Side-chain replacements in a minibinder for a DUF5069 protein

The starting design is a 91-residue helical minibinder, modelled against a DUF5069 domain-containing protein from Nitrospinaceae. All structures and effects described here are predictions from a model, and none has been checked by experiment.

Target: MQVLDLTKEYPRSPKDSMCGLVHIPRMIDKARAFREHKLGEYIFPCPLDKLVLNFMRVDEIEFADKAYALSETAFAEWLEDTLKIKSAAEKEFINRQILGRKPDNEDRLKYFVDIRNRIDPSRTDIITWVGLLDLEEGH

Starting design: MSEEEERRERIRYVLLRQLRKARRSPGLEKDFIIEVIAARAVDAGLTEEEVEEVFERAGVSEEDREKFWRSYRIAEAIGSDHYYLLLPPLK

This is the structural model for those sequences.
């Protein structure tokens, strides 16, 4: 298995999905990089990762162990089994929480806008945290 | 080194890199980085001694150490899972 070096490359988009749940491909990239000291300035789990882990009822240790030990196909099989007790509606709800999360106070909005303007101030259409990540990483 | 000790070292290394980034970051960005990594430290069960060693390695100012410990105490008090969910996402 080849572990992506996040000091040199970007992880997959936070909008990518696996087994009906967004964010998972990105978390795999970060968890693998965490195990090999290739995480750079990324953090695992970050607050969005924690939302997903809490939904799955899996801690970051188990998630990283599975991501590091398994091929993507085998990981998807484990994930499908892990999520079998979750309905499609439950997955859709958490996906909306992840994809729609945005600054919820003036300080966080200022932080968000400062970063966006540093990269491309014309992109006033970007209003969510995942949208900002995609902008930063050129997804 | 034991598997658990290796895991704790990886976590300490993450904190080190993030604290160095925080030192180079403007006000609000610095504060949000500190809040997130304080929650990460609580979630990981790092001891105060382990965290202080990271502060020394990263050259963290007294002011930023105080910000970290304030966030750490809040995360301990309300639970790191709850505190994490209140924070802006870092990448």
């Amino acid at each position: 298995m080849q572990v992506l070096d996040l000091t040199k490359e970007y992880p997959r988009s936070p909008k990518d999905s696996m087994c009906g749940l967004v964010h998972i491909p990105r978390m795999i990239d970060k968890a693998r990089a965490f195990r090999e000291h290739k995480l750079g300035e990324y953090i695992f789990p970050c607050p969005l990762d924690k939302l997903v882990l809490n939904f799955m009822r899996v801690d970051e240790i188990e998630f990283a162990d599975k991501a590091y030990a398994l091929s993507e196909t085998a990981f998807a099989e484990w994930l499908e089994d892990t999520l079998k007790i979750k309905s499609a509606a439950e997955k859709e709800f958490i996906n909306r929480q992840i994809l729609g999360r945005k600054p919820d106070n003036e300080d966080r909005l200022k932080y968000f806008v400062d970063i966006r303007n540093r990269i491309d101030p014309s992109r006033t259409d970007i209003i969510t945290w995942v949208g900002l990540l995609d902008l930063e990483e050129g997804h | 080194m034991s598997e658990e000790e290796e895991r704790r070292e990886r976590i300490r290394y993450v904190l080190l890199r993030q604290l160095r980034k925080a030192r180079r970051s403007p006000g609000l960005e610095k504060d949000f980085i500190i809040e997130v990594i304080a929650a990460r430290a609580v979630d990981a069960g790092l001891t105060e001694e382990e965290v202080e060693e990271v502060f020394e390695r990263a050259g963290v100012s007294e002011e930023d150490r105080e910000k970290f410990w304030r966030s750490y105490r809040i995360a301990e008090a309300i639970g790191s899972d709850h505190y994490y969910l209140l924070l802006p996402p870092l990448k």

Binder helix 1 runs past target F34 and E41, while helix 2 lies against target P47, R108 and Y111. Helix 5 meets target K50 and R101, and the tail that follows reaches target L48 and W129. Each candidate is compared with the reference, the best design so far, which at first is the starting design. All replacements are in the binder.

1. Q: What do R10Y and Y13T do in helix 1? A: The candidate is predicted to bind far worse. Y10 keeps the arginine's contact with target F34 but trades R35 and H37 for E60 and I61. T13 gives up a glancing contact with target H37, and binder I11 leaves target F34. The helix may be sitting differently, though neither replacement can be singled out.

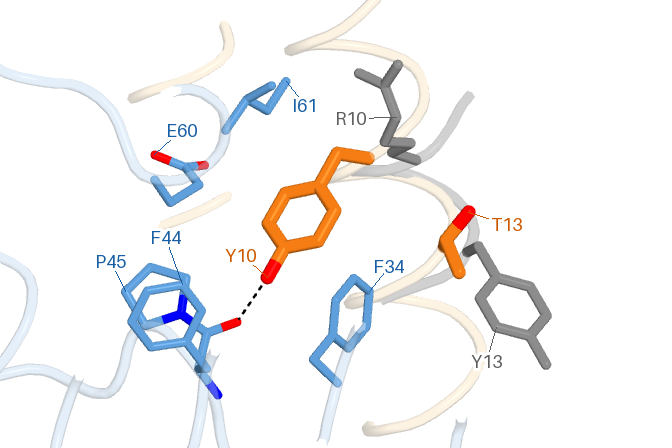
R10Y and Y13T near target F34, E60 and I61, with the old binder laid onto the new pose; old side chains are gray, new ones orange and target residues blue. In every panel, a dashed line is a polar contact in that particular model; the text follows the consensus of the predictions, so the two can differ.

2. Q: How does R10I fare alone? A: It is expected to reduce affinity sharply. Isoleucine still touches target F34 and H37 but leaves R35. Removing the like-charge pairing with R35 is not enough, perhaps because this position suits a charged side chain better than a hydrophobic one.

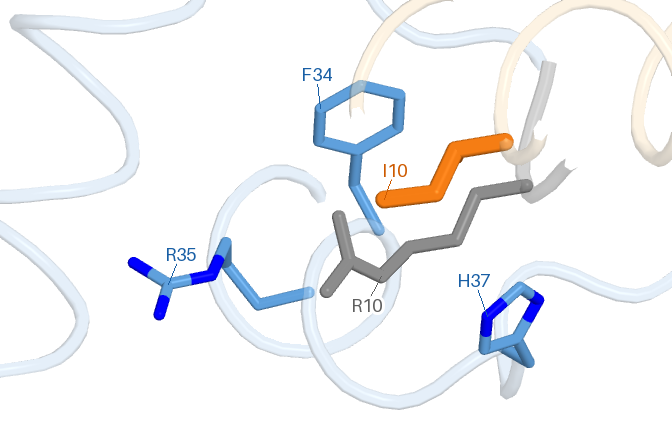
R10I with target F34, R35 and H37.

3. Q: What about E29D and R40K in helix 2, with L90V in the tail? A: Together they score far below the reference. D29 adds a salt bridge to target R118, and V90 settles against target I43 and C46. K40, however, loses the arginine's contact with target P45 and its salt bridge to E60, and binder K21 loses its bridge to target E41. These losses may outweigh the gains.

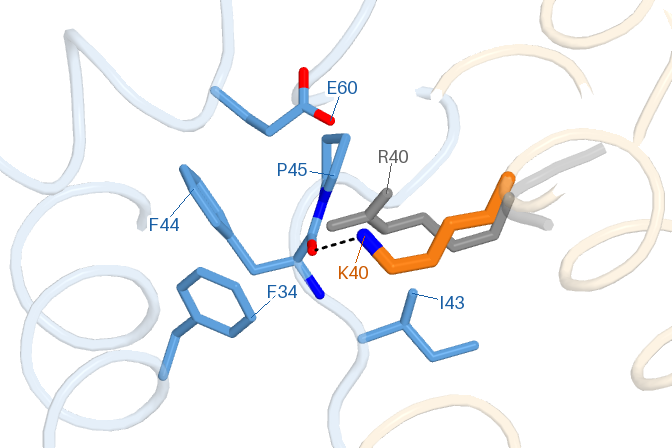
R40K with target F34, F44, P45 and E60.

4. Q: What happens with P88V in the tail? A: It is predicted to be beneficial and becomes the reference. Valine keeps proline's contacts with target R108 and W129 and adds Y111, while binder K91 gains a backbone hydrogen bond to target I43. A small branched hydrophobic group may fit better between these aromatic rings, despite some lost helix 2 contacts.

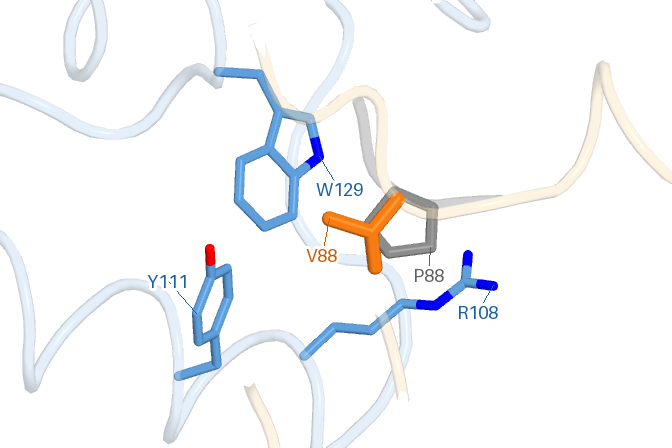
P88V with target R108, Y111 and W129.

5. Q: How do V14P, L28P and V36A compare? A: This candidate is predicted to bind worse. P14 still meets target F34, P28 moves from target D107 and K110 to Y111, and A36 rests on target P47. Proline cannot donate a backbone hydrogen bond, so placing one in each of two helices may strain them.

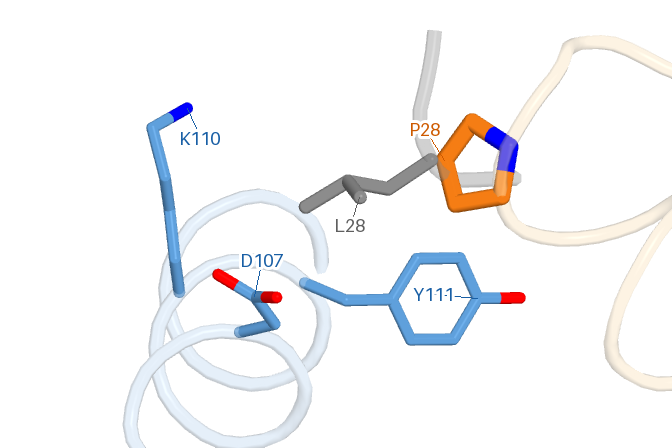
L28P with target D107, K110 and Y111.

6. Q: What is the effect of D81E in helix 5? A: The replacement is predicted to be deleterious. Aspartate forms a salt bridge with target K50 and a hydrogen bond with N54, whereas glutamate only grazes N54. The charge is unchanged, so the extra methylene probably puts the carboxylate out of position.

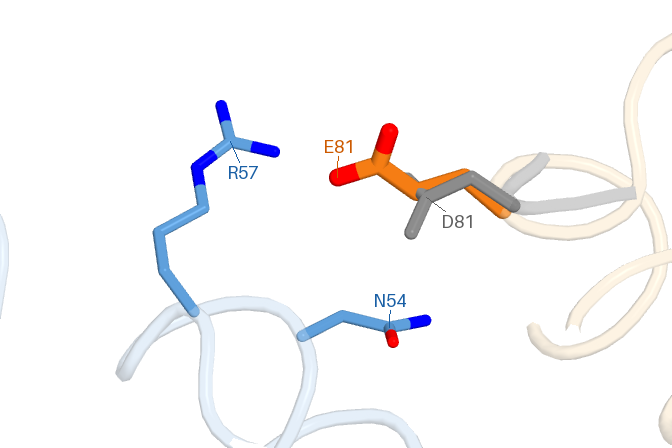
D81E with target N54 and R57, the old binder laid onto the new pose.

7. Q: And Y13H in helix 1 with L85E in helix 5? A: The pair is expected to enhance affinity, and both are carried forward. H13 drops the tyrosine's contact with target H37. E85 keeps leucine's packing against target K50 and L51 and adds a hydrogen bond to N54. An acid plausibly suits this polar patch, but its share of the gain is unknown.

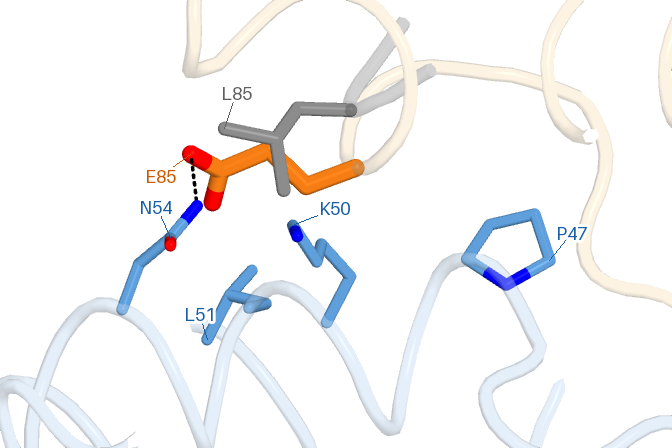
L85E with target P47, K50, L51 and N54.

8. Q: What follows from I11L, R17A and V88I? A: The candidate scores far below the reference. In helix 1, L11 moves from target F34 to I61, and A17 loses the arginine's contact with target G40. I88 touches the same target residues as valine. Either a weaker helix 1 contact or crowding in the tail could be responsible.

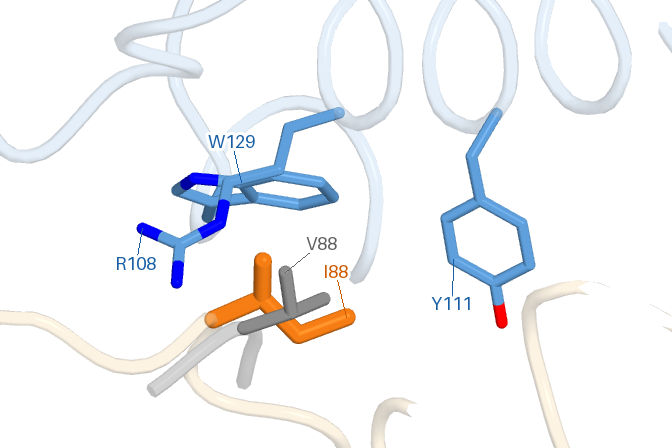
V88I with target R108, Y111 and W129.

9. Q: Where do K21M and V36I leave the design? A: It is predicted to bind worse. Both new side chains reach target I43, but methionine cannot keep the lysine's salt bridge to target E41. Binder R10 also leaves target F34, R35 and H37. The added hydrophobic contact apparently does not make up for these losses.

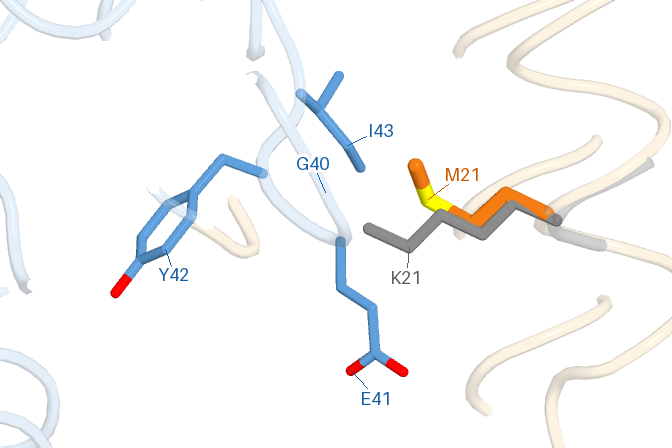
K21M with target G40, E41, Y42 and I43, the old binder laid onto the new pose.

10. Q: What do R17Q and V88P do together? A: They are expected to reduce affinity greatly. Q17 only brushes target G40, and the restored proline loses target Y111. The binder's K21 salt bridge to target E41 also goes. This agrees with candidate 4 in favoring valine at 88, although two positions change here.

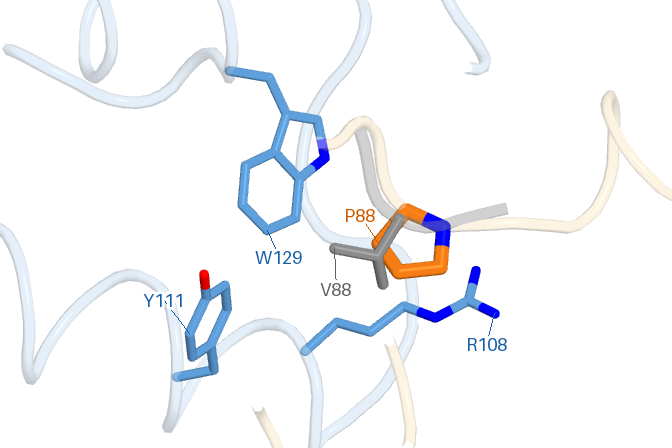
V88P with target R108, Y111 and W129.

11. Q: What about E6R, R10E and R40H? A: The candidate scores above the reference and takes its place. R6 forms a salt bridge with target D65, where glutamate had no lasting contact, though it lies near target R35. E10 trades target F34, R35 and H37 for I61, and binder R7 gains a bridge to target D59. H40 gives up the bridge to target E60 but hydrogen-bonds to the P45 backbone. Helix 1 may now match the target's charges better, but the three effects cannot be separated.

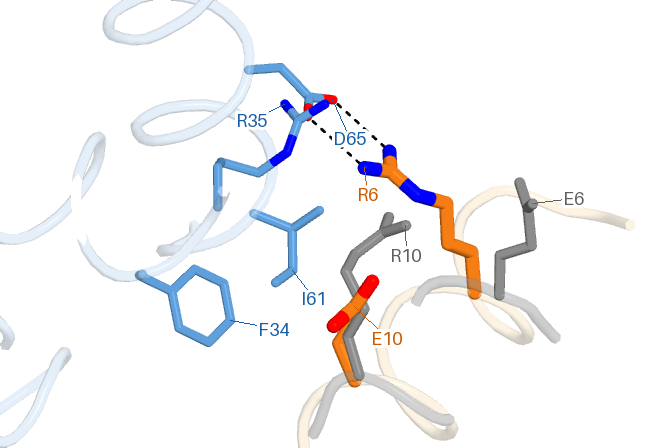
R10E and E6R with target F34, R35, I61 and D65, the old binder laid onto the new pose.

12. Q: How do R6N and R17L fare in helix 1? A: They are predicted to be deleterious. Neither keeps a steady hold on the target, so the salt bridge to target D65 and the hydrogen bond to the G40 backbone both disappear. Either replacement could account for the decline.

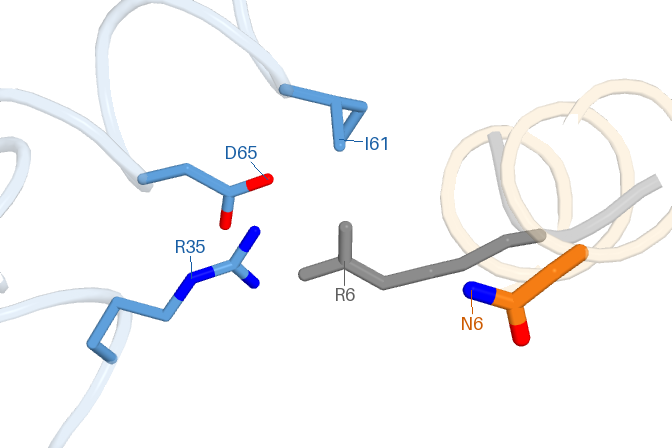
R6N with target R35, I61 and D65.

13. Q: What does R17L do by itself? A: It too scores below the reference. Leucine cannot hydrogen-bond to the backbone of target G40 and finds no other partner, which may leave a hydrophobic group exposed. R6N is therefore not needed to explain the previous result.

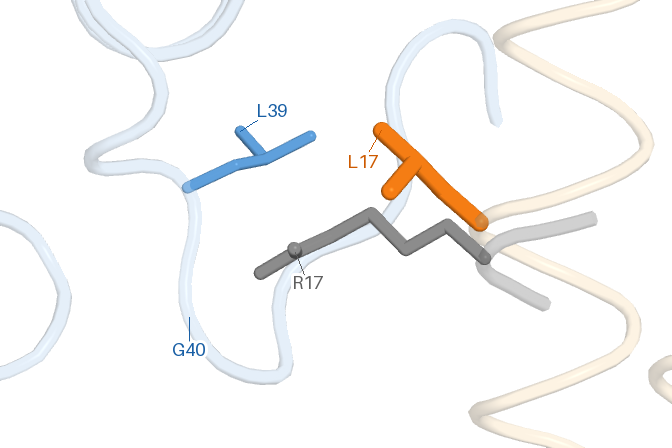
R17L with target L39 and G40.

14. Q: What is the effect of L86A in helix 5? A: It is predicted to be neutral, and the reference stays. Both residues hydrogen-bond to target R108 through their own backbone, so the leucine side chain seems to add little.

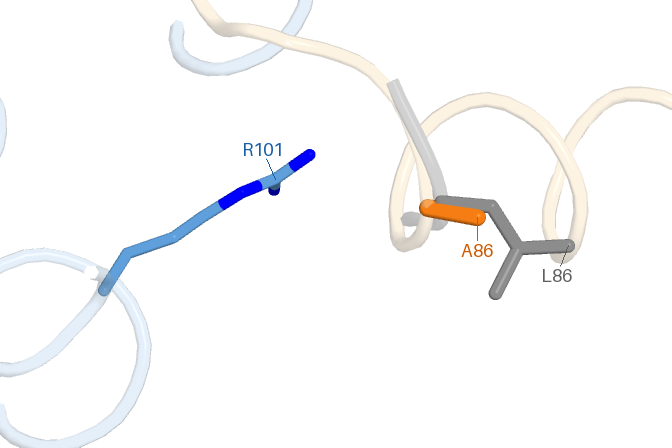
L86A with target R101.

15. Q: And L87P with P89S in the tail? A: The pair is expected to reduce affinity. P87 loses the contact with target P47 and the backbone hydrogen bond to R101, touching R108 instead. S89 keeps target W129 and gains Y111 but leaves L48 and R101. The tail appears to slip from its hydrophobic seat.

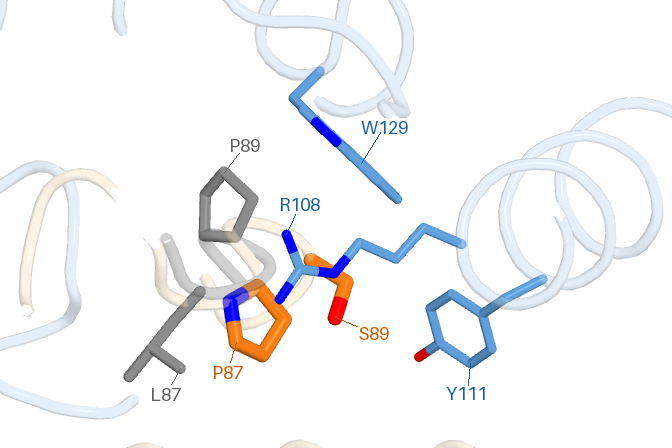
P89S and L87P with target R108, Y111 and W129, the old binder laid onto the new pose.

16. Q: How does Y84W compare in helix 5? A: It is predicted to bind much worse. Tryptophan keeps the contact with target K50 and the backbone hydrogen bond to R101, and adds P47, so local contacts do not explain the drop. Binder R7 loses its bridge to target D59, hinting that the larger ring shifts the whole binder.

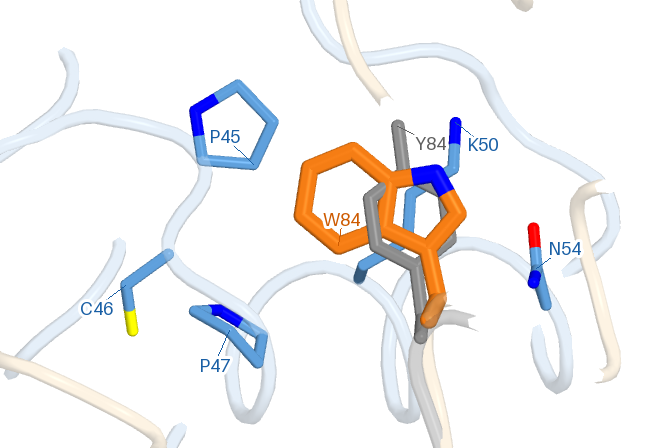
Y84W with target P45, C46, P47, K50 and N54.

17. Q: What happens with R17Q alone? A: It scores about level with the reference, which is kept. Like leucine, glutamine loses the hydrogen bond to target G40, so that bond appears dispensable and polarity may matter more. This also points toward V88P in candidate 10, though the reference has changed since then.

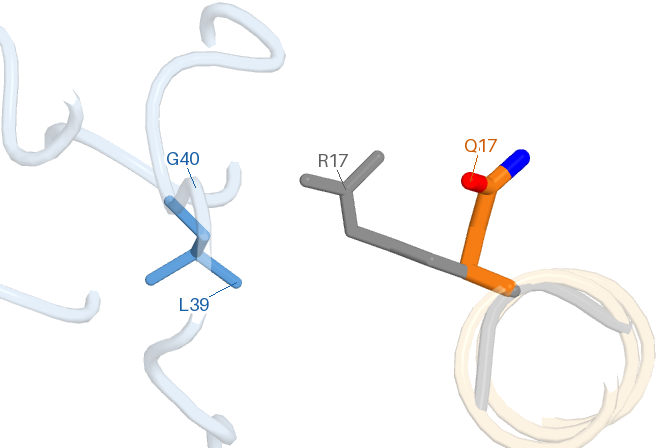
R17Q with target L39 and G40.

18. Q: What does Y84M do? A: It is predicted to be strongly deleterious. Methionine touches target P47 and K50, but the backbone hydrogen bond to R101 goes, and binder R7 again leaves target D59. Since both a bulkier ring and a flexible chain fall short, tyrosine's particular shape or hydroxyl may matter.

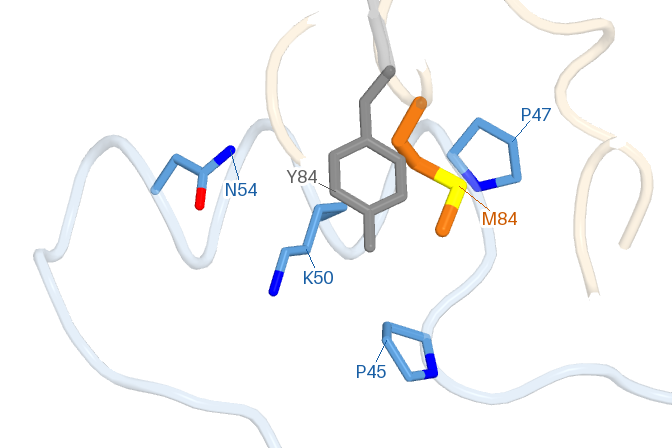
Y84M with target P45, P47, K50 and N54.

19. Q: What about Y84V with K91E? A: The candidate scores far below the reference. V84, like methionine, touches target P47 and K50 without the bond to R101. At the tail's end, E91 loses the contact with target E41 and the backbone bond to I43, and sits near the like-charged E136. Either replacement could be costly.

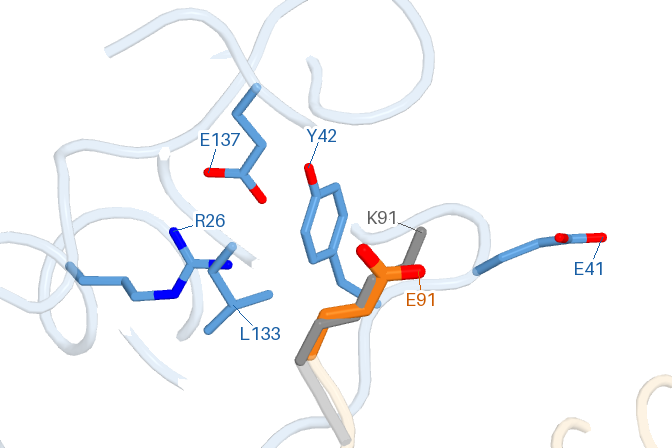
K91E with target R26, E41, Y42, L133 and E137.

The best design is candidate 11, which carries E6R, R10E, Y13H, R40H, L85E and P88V. It is predicted to bind far better than the starting design, and its interface is modelled with confidence.

Final design: MSEEERRREEIRHVLLRQLRKARRSPGLEKDFIIEVIAAHAVDAGLTEEEVEEVFERAGVSEEDREKFWRSYRIAEAIGSDHYYELLVPLK

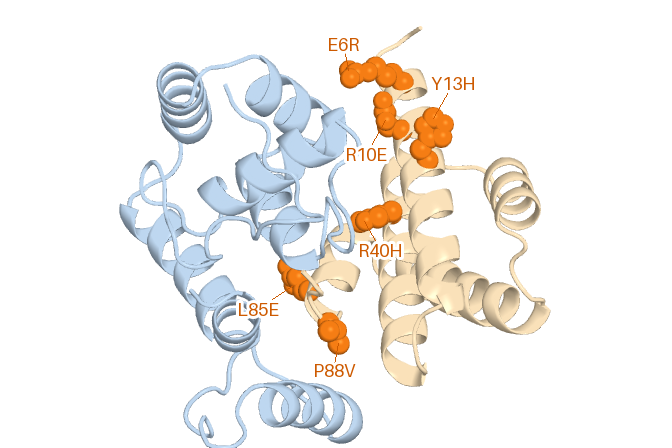
The final complex, with the target pale blue, the binder pale orange and side chains that differ from the start as orange spheres.

What does this target want from a binder? The clearest preferences in the predictions lie in helix 5 and the tail: tyrosine at 84 against target K50, a short acid at 81 beside target N54, and valine at 88 against target R108 and W129. Backbone hydrogen bonds from 84 to 87 hold target R101 and R108, and position 86 tolerates alanine. Grouped replacements, which are less conclusive, support keeping L87, P89 and K91, along with E85 and H40.

In helix 1, the predictions favor basic residues facing target acids: R6 toward D65, R7 toward D59 and E60, and K21 toward E41. Glutamate at 10 works in that company, and 17 accepts arginine or glutamine. They disfavor hydrophobic side chains at 10 and 17, a longer acid at 81, tryptophan or methionine at 84 and, more tentatively, prolines at 14 and 28.